# A helical minibinder against a MEKHLA domain-containing protein

The target, a MEKHLA domain-containing protein from Gammaproteobacteria: MQNNEPSKYNNFLETHAKKLIDSFFRVTKKRLIDIATDGNIYQALYEAPFCVVSHNADSDPIFNYANKAAQTAFEMHWDDFIHLPSRLSAEAITQEERQKLLARVTQNDFIDDYTGVRISSTGKRFFIEDAIVWNIKDEHSHYHGQAAVIYKYRHI

The starting binder, 84 residues long: SLEEEEQILIDKLNLATALFKLAIKKFKNSTKEYKDAVEGKVDDTEEEIEEKLELVEKYEKKVKTFGKAVKKLEKELKEVRAKM

Folding the sequences together gives this model.
């Protein structure tokens, strides 16, 4: 069963959103999202002005979260996103480039200088710089997939 | 370069093909759910039946949109490859 879209009925996918927020803090020592003390942080993540996506731990990972900003950038609704292999949203890179990226993320659990070109559902290409990619590990170091935060992007 | 143009088209085609296949699956599923509701196999209100019809129409449009995109990208890819 795929994740249901974040809404008030599942507290904005609280269990998964908490993993994203907690894992980001563990590896980067920074907060993924800041809110006022009486706000709903899971809703704030879903409605944040920056893109957040994640994929599962499968050998060919499939998206399992995309906040509203990401759905806008990729021009895909939730139910399209969570069925898409994450590799299809990115332009291909060489095996050497992939291995170098994988080694850095494996060693540090995150990188904060990711650059790349993504492809929207309508074929628009957009360039991202200084995105943060991190491993989603729970408090027992069990790997649940990877996530990315994209603060800005430009169409090319 | 022609090699860069080819790769861009391959990347676009792979995404469009995946979205086309997904739209077909959603169209088939929504059509079945709509038919079941119209035939009284579930206790849907008239509003719920209309919502299911809207989903069928939404996914029918997506099938057409991504189908056209796949055909266009396949043609463009063939044209680039012919120049290589």
């Amino acid at each position: 069963m795929q994740n249901n879209e974040p809404s008030k009925y599942n507290n904005f996918l609280e269990t998964h959103a908490k993993k994203l927020i907690d894992s980001f803090f563990r590896v980067t020592k920074k907060r993924l999202i800041d809110i006022a003390t009486d706000g709903n942080i899971y809703q704030a993540l879903y409605e944040a002005p920056f893109c957040v996506v994640s994929h599962n731990a499968d050998s060919d990972p499939i998206f399992n979260y995309a906040n509203k900003a990401a759905q806008t950038a990729f021009e895909m609704h939730w139910d399209d996103f969570i069925h898409l292999p994450s590799r299809l949203s990115a332009e291909a890179i060489t095996q050497e480039e992939r291995q170098k990226l994988l080694a850095r993320v494996t060693q540090n659990d995150f990188i904060d200088d990711y650059t790349g070109v993504r492809i929207s559902s309508t074929g628009k290409r957009f360039f991202i710089e200084d995105a943060i990619v991190w491993n989603i590990k729970d408090e027992h170091s069990h790997y649940h997939g990877q996530a990315a935060v994209i603060y800005k992007y430009r169409h090319i | 370069s022609l090699e860069e143009e080819e790769q861009i088209l391959i990347d676009k085609l792979n995404l469009a093909t995946a979205l086309f296949k997904l739209a077909i699956k959603k169209f088939k599923n929504s059509t079945k759910e709509y038919k079941d509701a119209v035939e009284g196999k579930v206790d849907d209100t008239e509003e719920e039946i209309e919502e299911k019809l809207e989903l069928v129409e939404k996914y029918e449009k997506k099938v057409k949109t991504f189908g056209k995109a796949v055909k266009k990208l396949e043609k463009e890819l063939k044209e680039v490859r012919a120049k290589m």

The site combined helical target residues (D79, D80, H83, L88), strand residues (I119, S120, G123, R125) and loop residues (M76, H77, L84, E91, A92, S121, T122). Structures and outcomes alike were computed rather than measured, with each effect on binding inferred from a model of the complex and an assessment of its interface.

On the binder's first helix, L15 rested against target L84, L88 and I119. Binder I8 and K12 lay along target R125, and binder D11 hydrogen-bonded to the backbone of target A92. Farther along, binder L19 met target S121, L22 met target D80 and H83, and K26 formed salt bridges with target D79 and D80. From the second helix, Y59 hydrogen-bonded to target D79, K62 paired with target D80, and F66 touched target S121. All edits were made in the binder, each variant being built on the running best and compared with it.

1. L19I+L22A was predicted to destabilize the complex strongly. Binder I19 still reached target S121, but A22 lacked the leucine's contacts with target D80 and H83. Binder K26 also lost its salt bridge to target D80, while gaining a hydrogen bond to target H83. Alanine was probably too short for this space, though the edits were not tested separately. The starting design remained the running best.

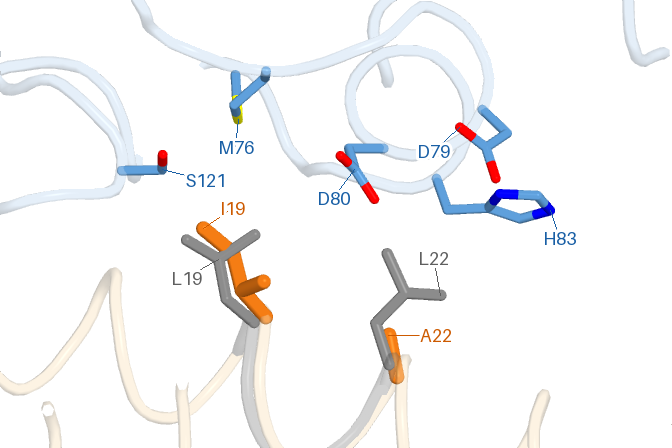
L19I+L22A near target D79, D80, H83 and S121, with old side chains in gray, new ones in orange and target residues in blue. The close-ups each come from a single predicted structure, whose polar contacts are dashed; a bond that most other predictions lack is treated as absent in the text.

2. D11K+A18W+K26Y ranked far lower. Binder K11 removed the like-charge pairing with target E91 and moved its hydrogen bond from the backbone of target A92 to that of A90. Where alanine had only grazed the surface, W18 covered target L84, P85 and L88, and Y26 exchanged the lysine's salt bridges for a hydrogen bond to target H83. Binder L15, L22 and F66 each lost a contact, suggesting that the added bulk disturbed the fit of both helices.

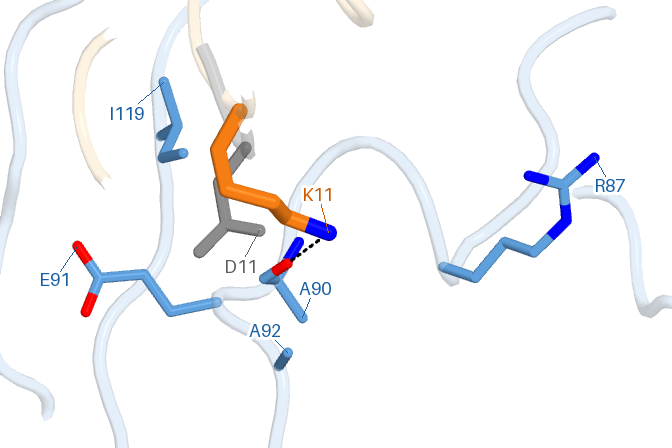
D11K beside target A90, E91 and A92.

3. A18V+L19M+L22G also fell far below the starting design. Binder V18 settled against target L88, and M19 reached target D80 as well as S121, but G22 no longer held target D80 or H83. Glycine offers no side chain and tends to weaken helices, which may have outweighed the new contacts.

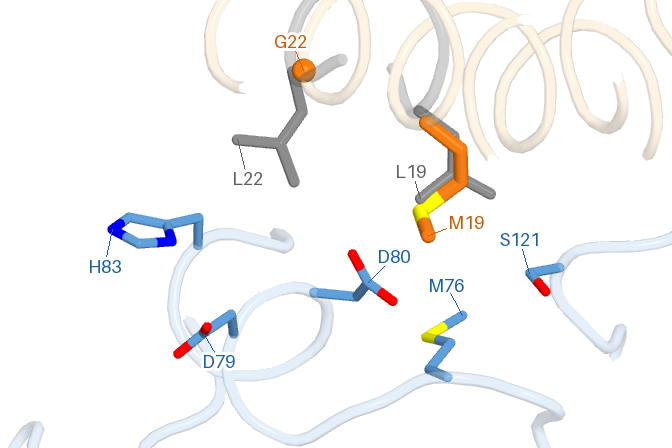
L19M+L22G near target M76, D80, H83 and S121.

4. I8L+F66L ranked lower. Binder L8 lay on target R125 as isoleucine had, whereas L66 fell out of contact with target S121. Binder K12 also slipped off target R125, and K26 lost its salt bridge to target D79. A ring may suit position 66 better than a branched chain, although I8L could have shared the cost.

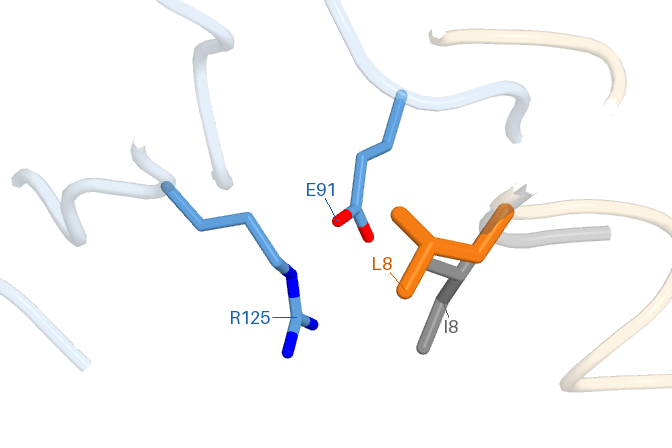
I8L beside target E91 and R125.

5. For L19Q+K62Q+F66R, the models indicated a much less stable complex. Binder Q19 stayed on target S121. Neutral Q62 gave up the salt bridge to target D80, and R66 formed one in place of the phenylalanine's contact with S121. Binder K26 and Y59 both lost hydrogen bonds to target D79, so moving the positive charge along the helix apparently did not preserve the surrounding network.

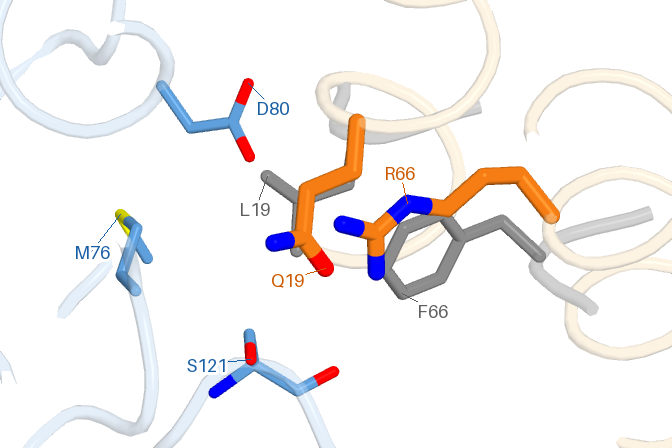
L19Q+F66R near target M76, D80 and S121.

6. Q7M+K12R+N14Q ranked far lower. Binder R12 left target R125 to lie against target G123 and hydrogen-bond to its backbone. M7 lost the glutamine's faint contact with target A92, and Q14 grazed target L88 just as asparagine had. The binder also lost D11's packing on target E91 and K26's salt bridge to target D80. Keeping the charge at position 12 was not enough in this combination.

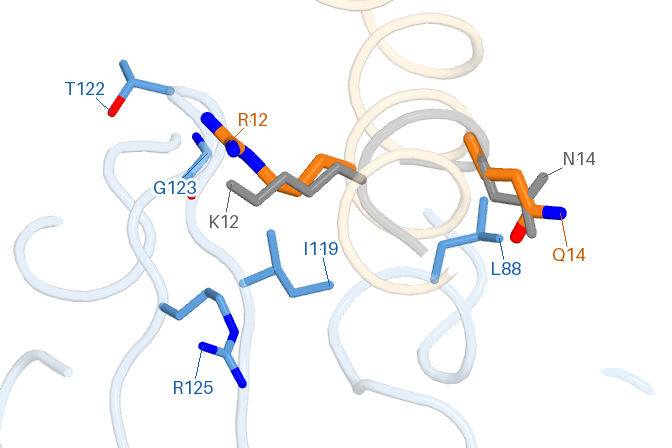
K12R+N14Q near target L88, G123 and R125.

7. E4R+F66H was predicted to stabilize the complex and became the running best. Binder E4 had made no lasting contact, and R4 brought a positive charge near target R125, which would ordinarily be repulsive. H66 kept a ring but only brushed target S121, and binder K26 stopped packing on target D79. The contacts did not explain the gain.

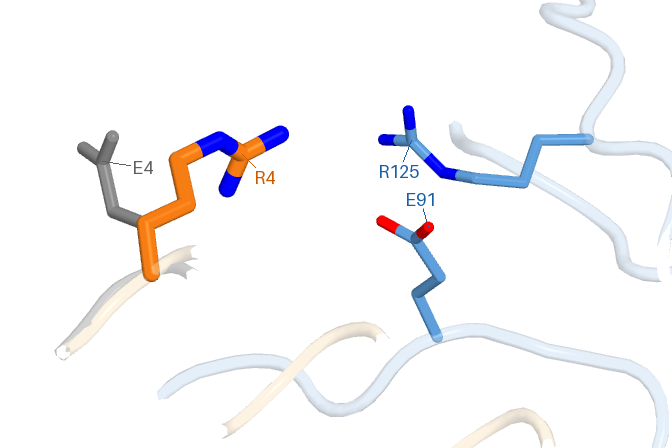
E4R near target E91 and R125.

8. R4W+L22H ranked far below the new running best. Binder W4 removed the like-charge pairing but scarcely reached target R125. H22 hydrogen-bonded to target H83 and the backbone of target D79, while binder K26 lost its own bond to that backbone and its salt bridge to target D80. The polar ring may have competed with the lysine while replacing useful nonpolar surface.

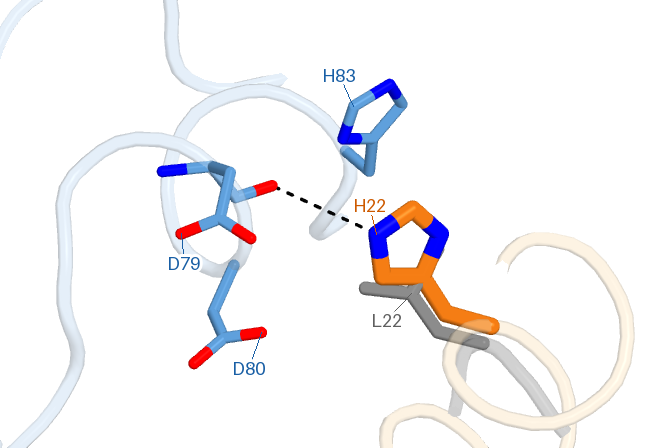
L22H beside target D79, D80 and H83.

9. K12E+N14H+Y59H ranked far lower, and no reliable binding arrangement emerged. In the running best, binder K12 had lain on target R125, with N14 and Y59 lightly touching target L88 and D79, respectively. Glutamate might have been expected to attract the arginine, but the models offered no contacts by which to judge that idea.

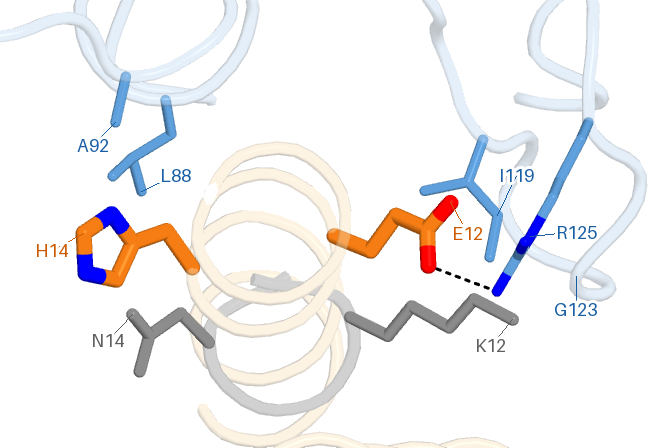
K12E+N14H near target L88, G123 and R125.

10. K12I+K58R was likewise predicted to be strongly destabilizing, with the binder's placement left uncertain. Binder K58 had only skimmed target D79, and arginine kept its charge. Replacing the long, flexible lysine beside target R125 with a short, branched side chain was the more drastic edit and the likelier cause.

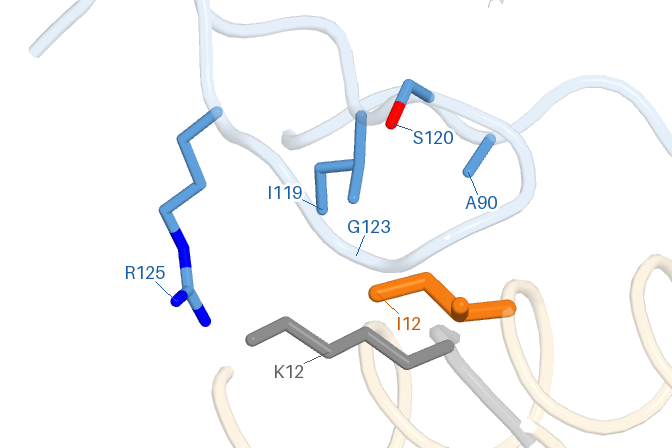
K12I near target I119, G123 and R125.

11. With K12D+L15A, the ranking again dropped steeply and the binder could not be placed with confidence. Besides shortening position 12 and reversing its charge next to target R125, the variant removed the leucine that had covered target L84, L88 and I119. Losing that hydrophobic contact was plausibly costly, but its share could not be separated.

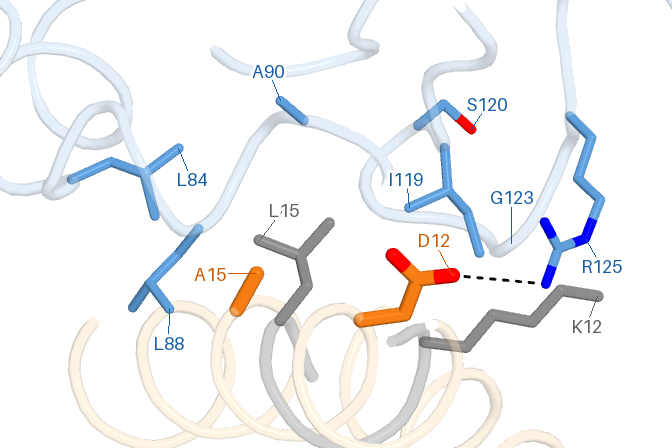
K12D+L15A near target L84, L88, I119 and R125.

12. R4W+K12L ranked far lower, again without a dependable model of the interface. Both replaced side chains had been near target R125. W4 had been compatible with a defined interface in variant 8, so suspicion fell on the loss of binder K12, whose reach and charged tip leucine could not supply.

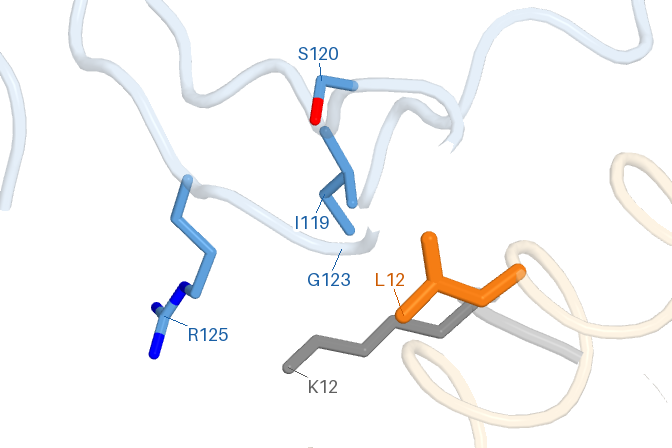
K12L near target I119, S120, G123 and R125.

13. L22I+K62R+H66Y ranked higher and was carried forward. Binder I22 kept target H83 and traded D80 for nonpolar L84. Where lysine had paired only with target D80, R62 bridged both D79 and D80 and lay against target H77. Y66 replaced the histidine's light touch on target S121 with packing and a hydrogen bond to D80. Binder K12 gained a hydrogen bond to the backbone of target G123, while K26 lost its bond to the D79 backbone and its bridge to D80. Arginine's broad charged group and tyrosine's hydroxyl probably suited the paired aspartates, though no edit was isolated.

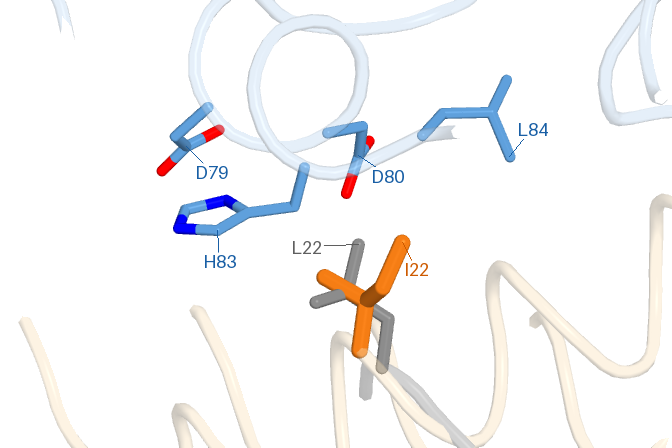
L22I beside target D79, D80, H83 and L84.

14. K26L+A69L was predicted to stabilize the complex further and became the running best. By this stage binder K26 merely rested on target H83, and L26 lay against target D79 instead. L69 reached target T122, with which alanine had made no stable contact, and binder Y66 gained packing on target S121. With binder R62 serving the aspartates, the lysine's charge was probably dispensable.

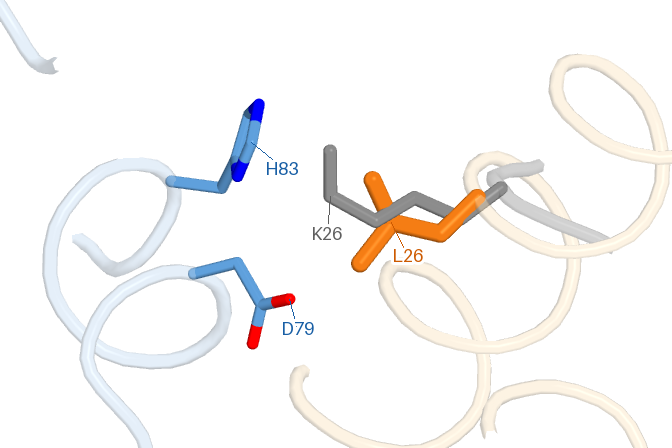
K26L beside target D79 and H83.

15. D11F+R62V ranked far lower and yielded no trustworthy binding arrangement. The edits removed binder D11, which had bonded to the backbone of target A92, and R62, which had bridged target D79 and D80. Nonpolar side chains could replace neither interaction, a likely cost at both ends of the site.

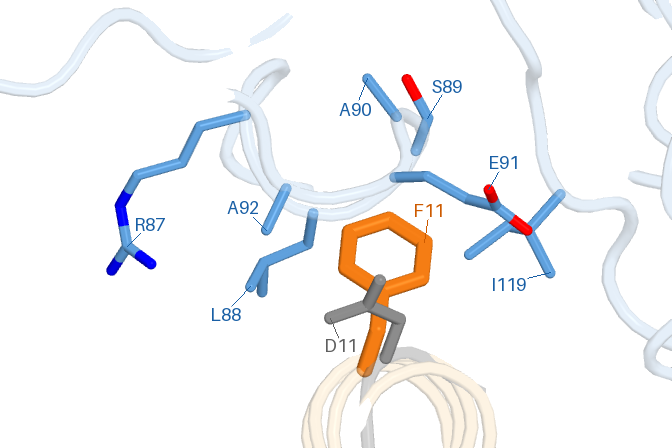
D11F near target A90, E91 and A92, with the variant laid onto the earlier design's pose.

16. I22V+L26F was predicted to destabilize the complex. Binder V22 kept target H83 but no longer reached L84, while F26 added H83 to the leucine's contact with target D79. Binder Y59 and R62 lost packing on target D79 and D80, respectively. The larger ring apparently did not compensate for the smaller side chain a turn away.

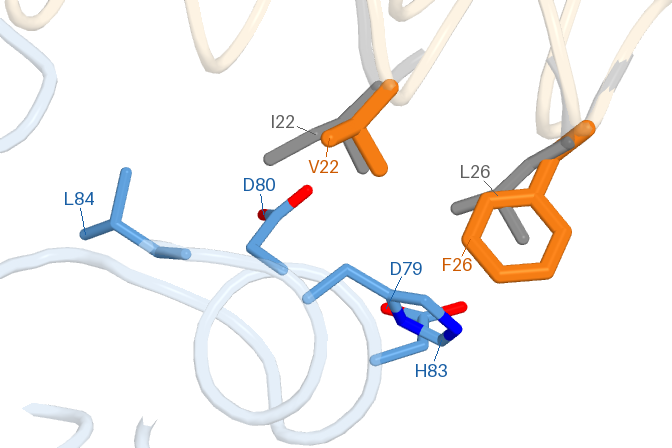
I22V+L26F near target D79, D80, H83 and L84.

Variant 14 was the best design overall. It carried E4R+L22I+K26L+K62R+F66Y+A69L, ranked far above the start and had a confidently predicted interface.

Its sequence: SLEREEQILIDKLNLATALFKIAIKLFKNSTKEYKDAVEGKVDDTEEEIEEKLELVEKYEKRVKTYGKLVKKLEKELKEVRAKM

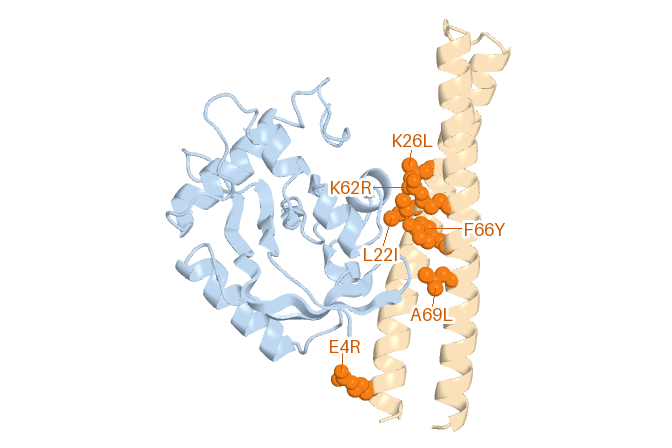
The whole final complex, with the target in pale blue, the binder in pale orange and the side chains that differ from the start as orange spheres.

For this target, the predictions favored a nonpolar face on the binder's first helix, with L15 over target M76, L84, L88 and I119, L19 against target D80 and S121, and isoleucine at 22 against target H83 and L84. On the second helix, they favored positive charges and hydrogen-bond donors around target D79 and D80, supplied by R62, Y66, Y59 and K58. With R62 present, leucines at binder positions 26 and 69 were favored together, meeting target D79 and T122. At the other end, the best design kept I8 and K12 beside target R125, K12 bonded to the backbone of target G123, and D11 bonded to that of target A92. The value of binder R4 remained unclear.

The predictions disfavored every variant that replaced binder D11, K12, L15 or L19, shrank position 22 or made it polar, removed the charge at 62, put an aromatic ring at 26, or removed the ring at 66. Because edits always came in groups, these preferences are inferences about combinations, and none established the effect of a single residue.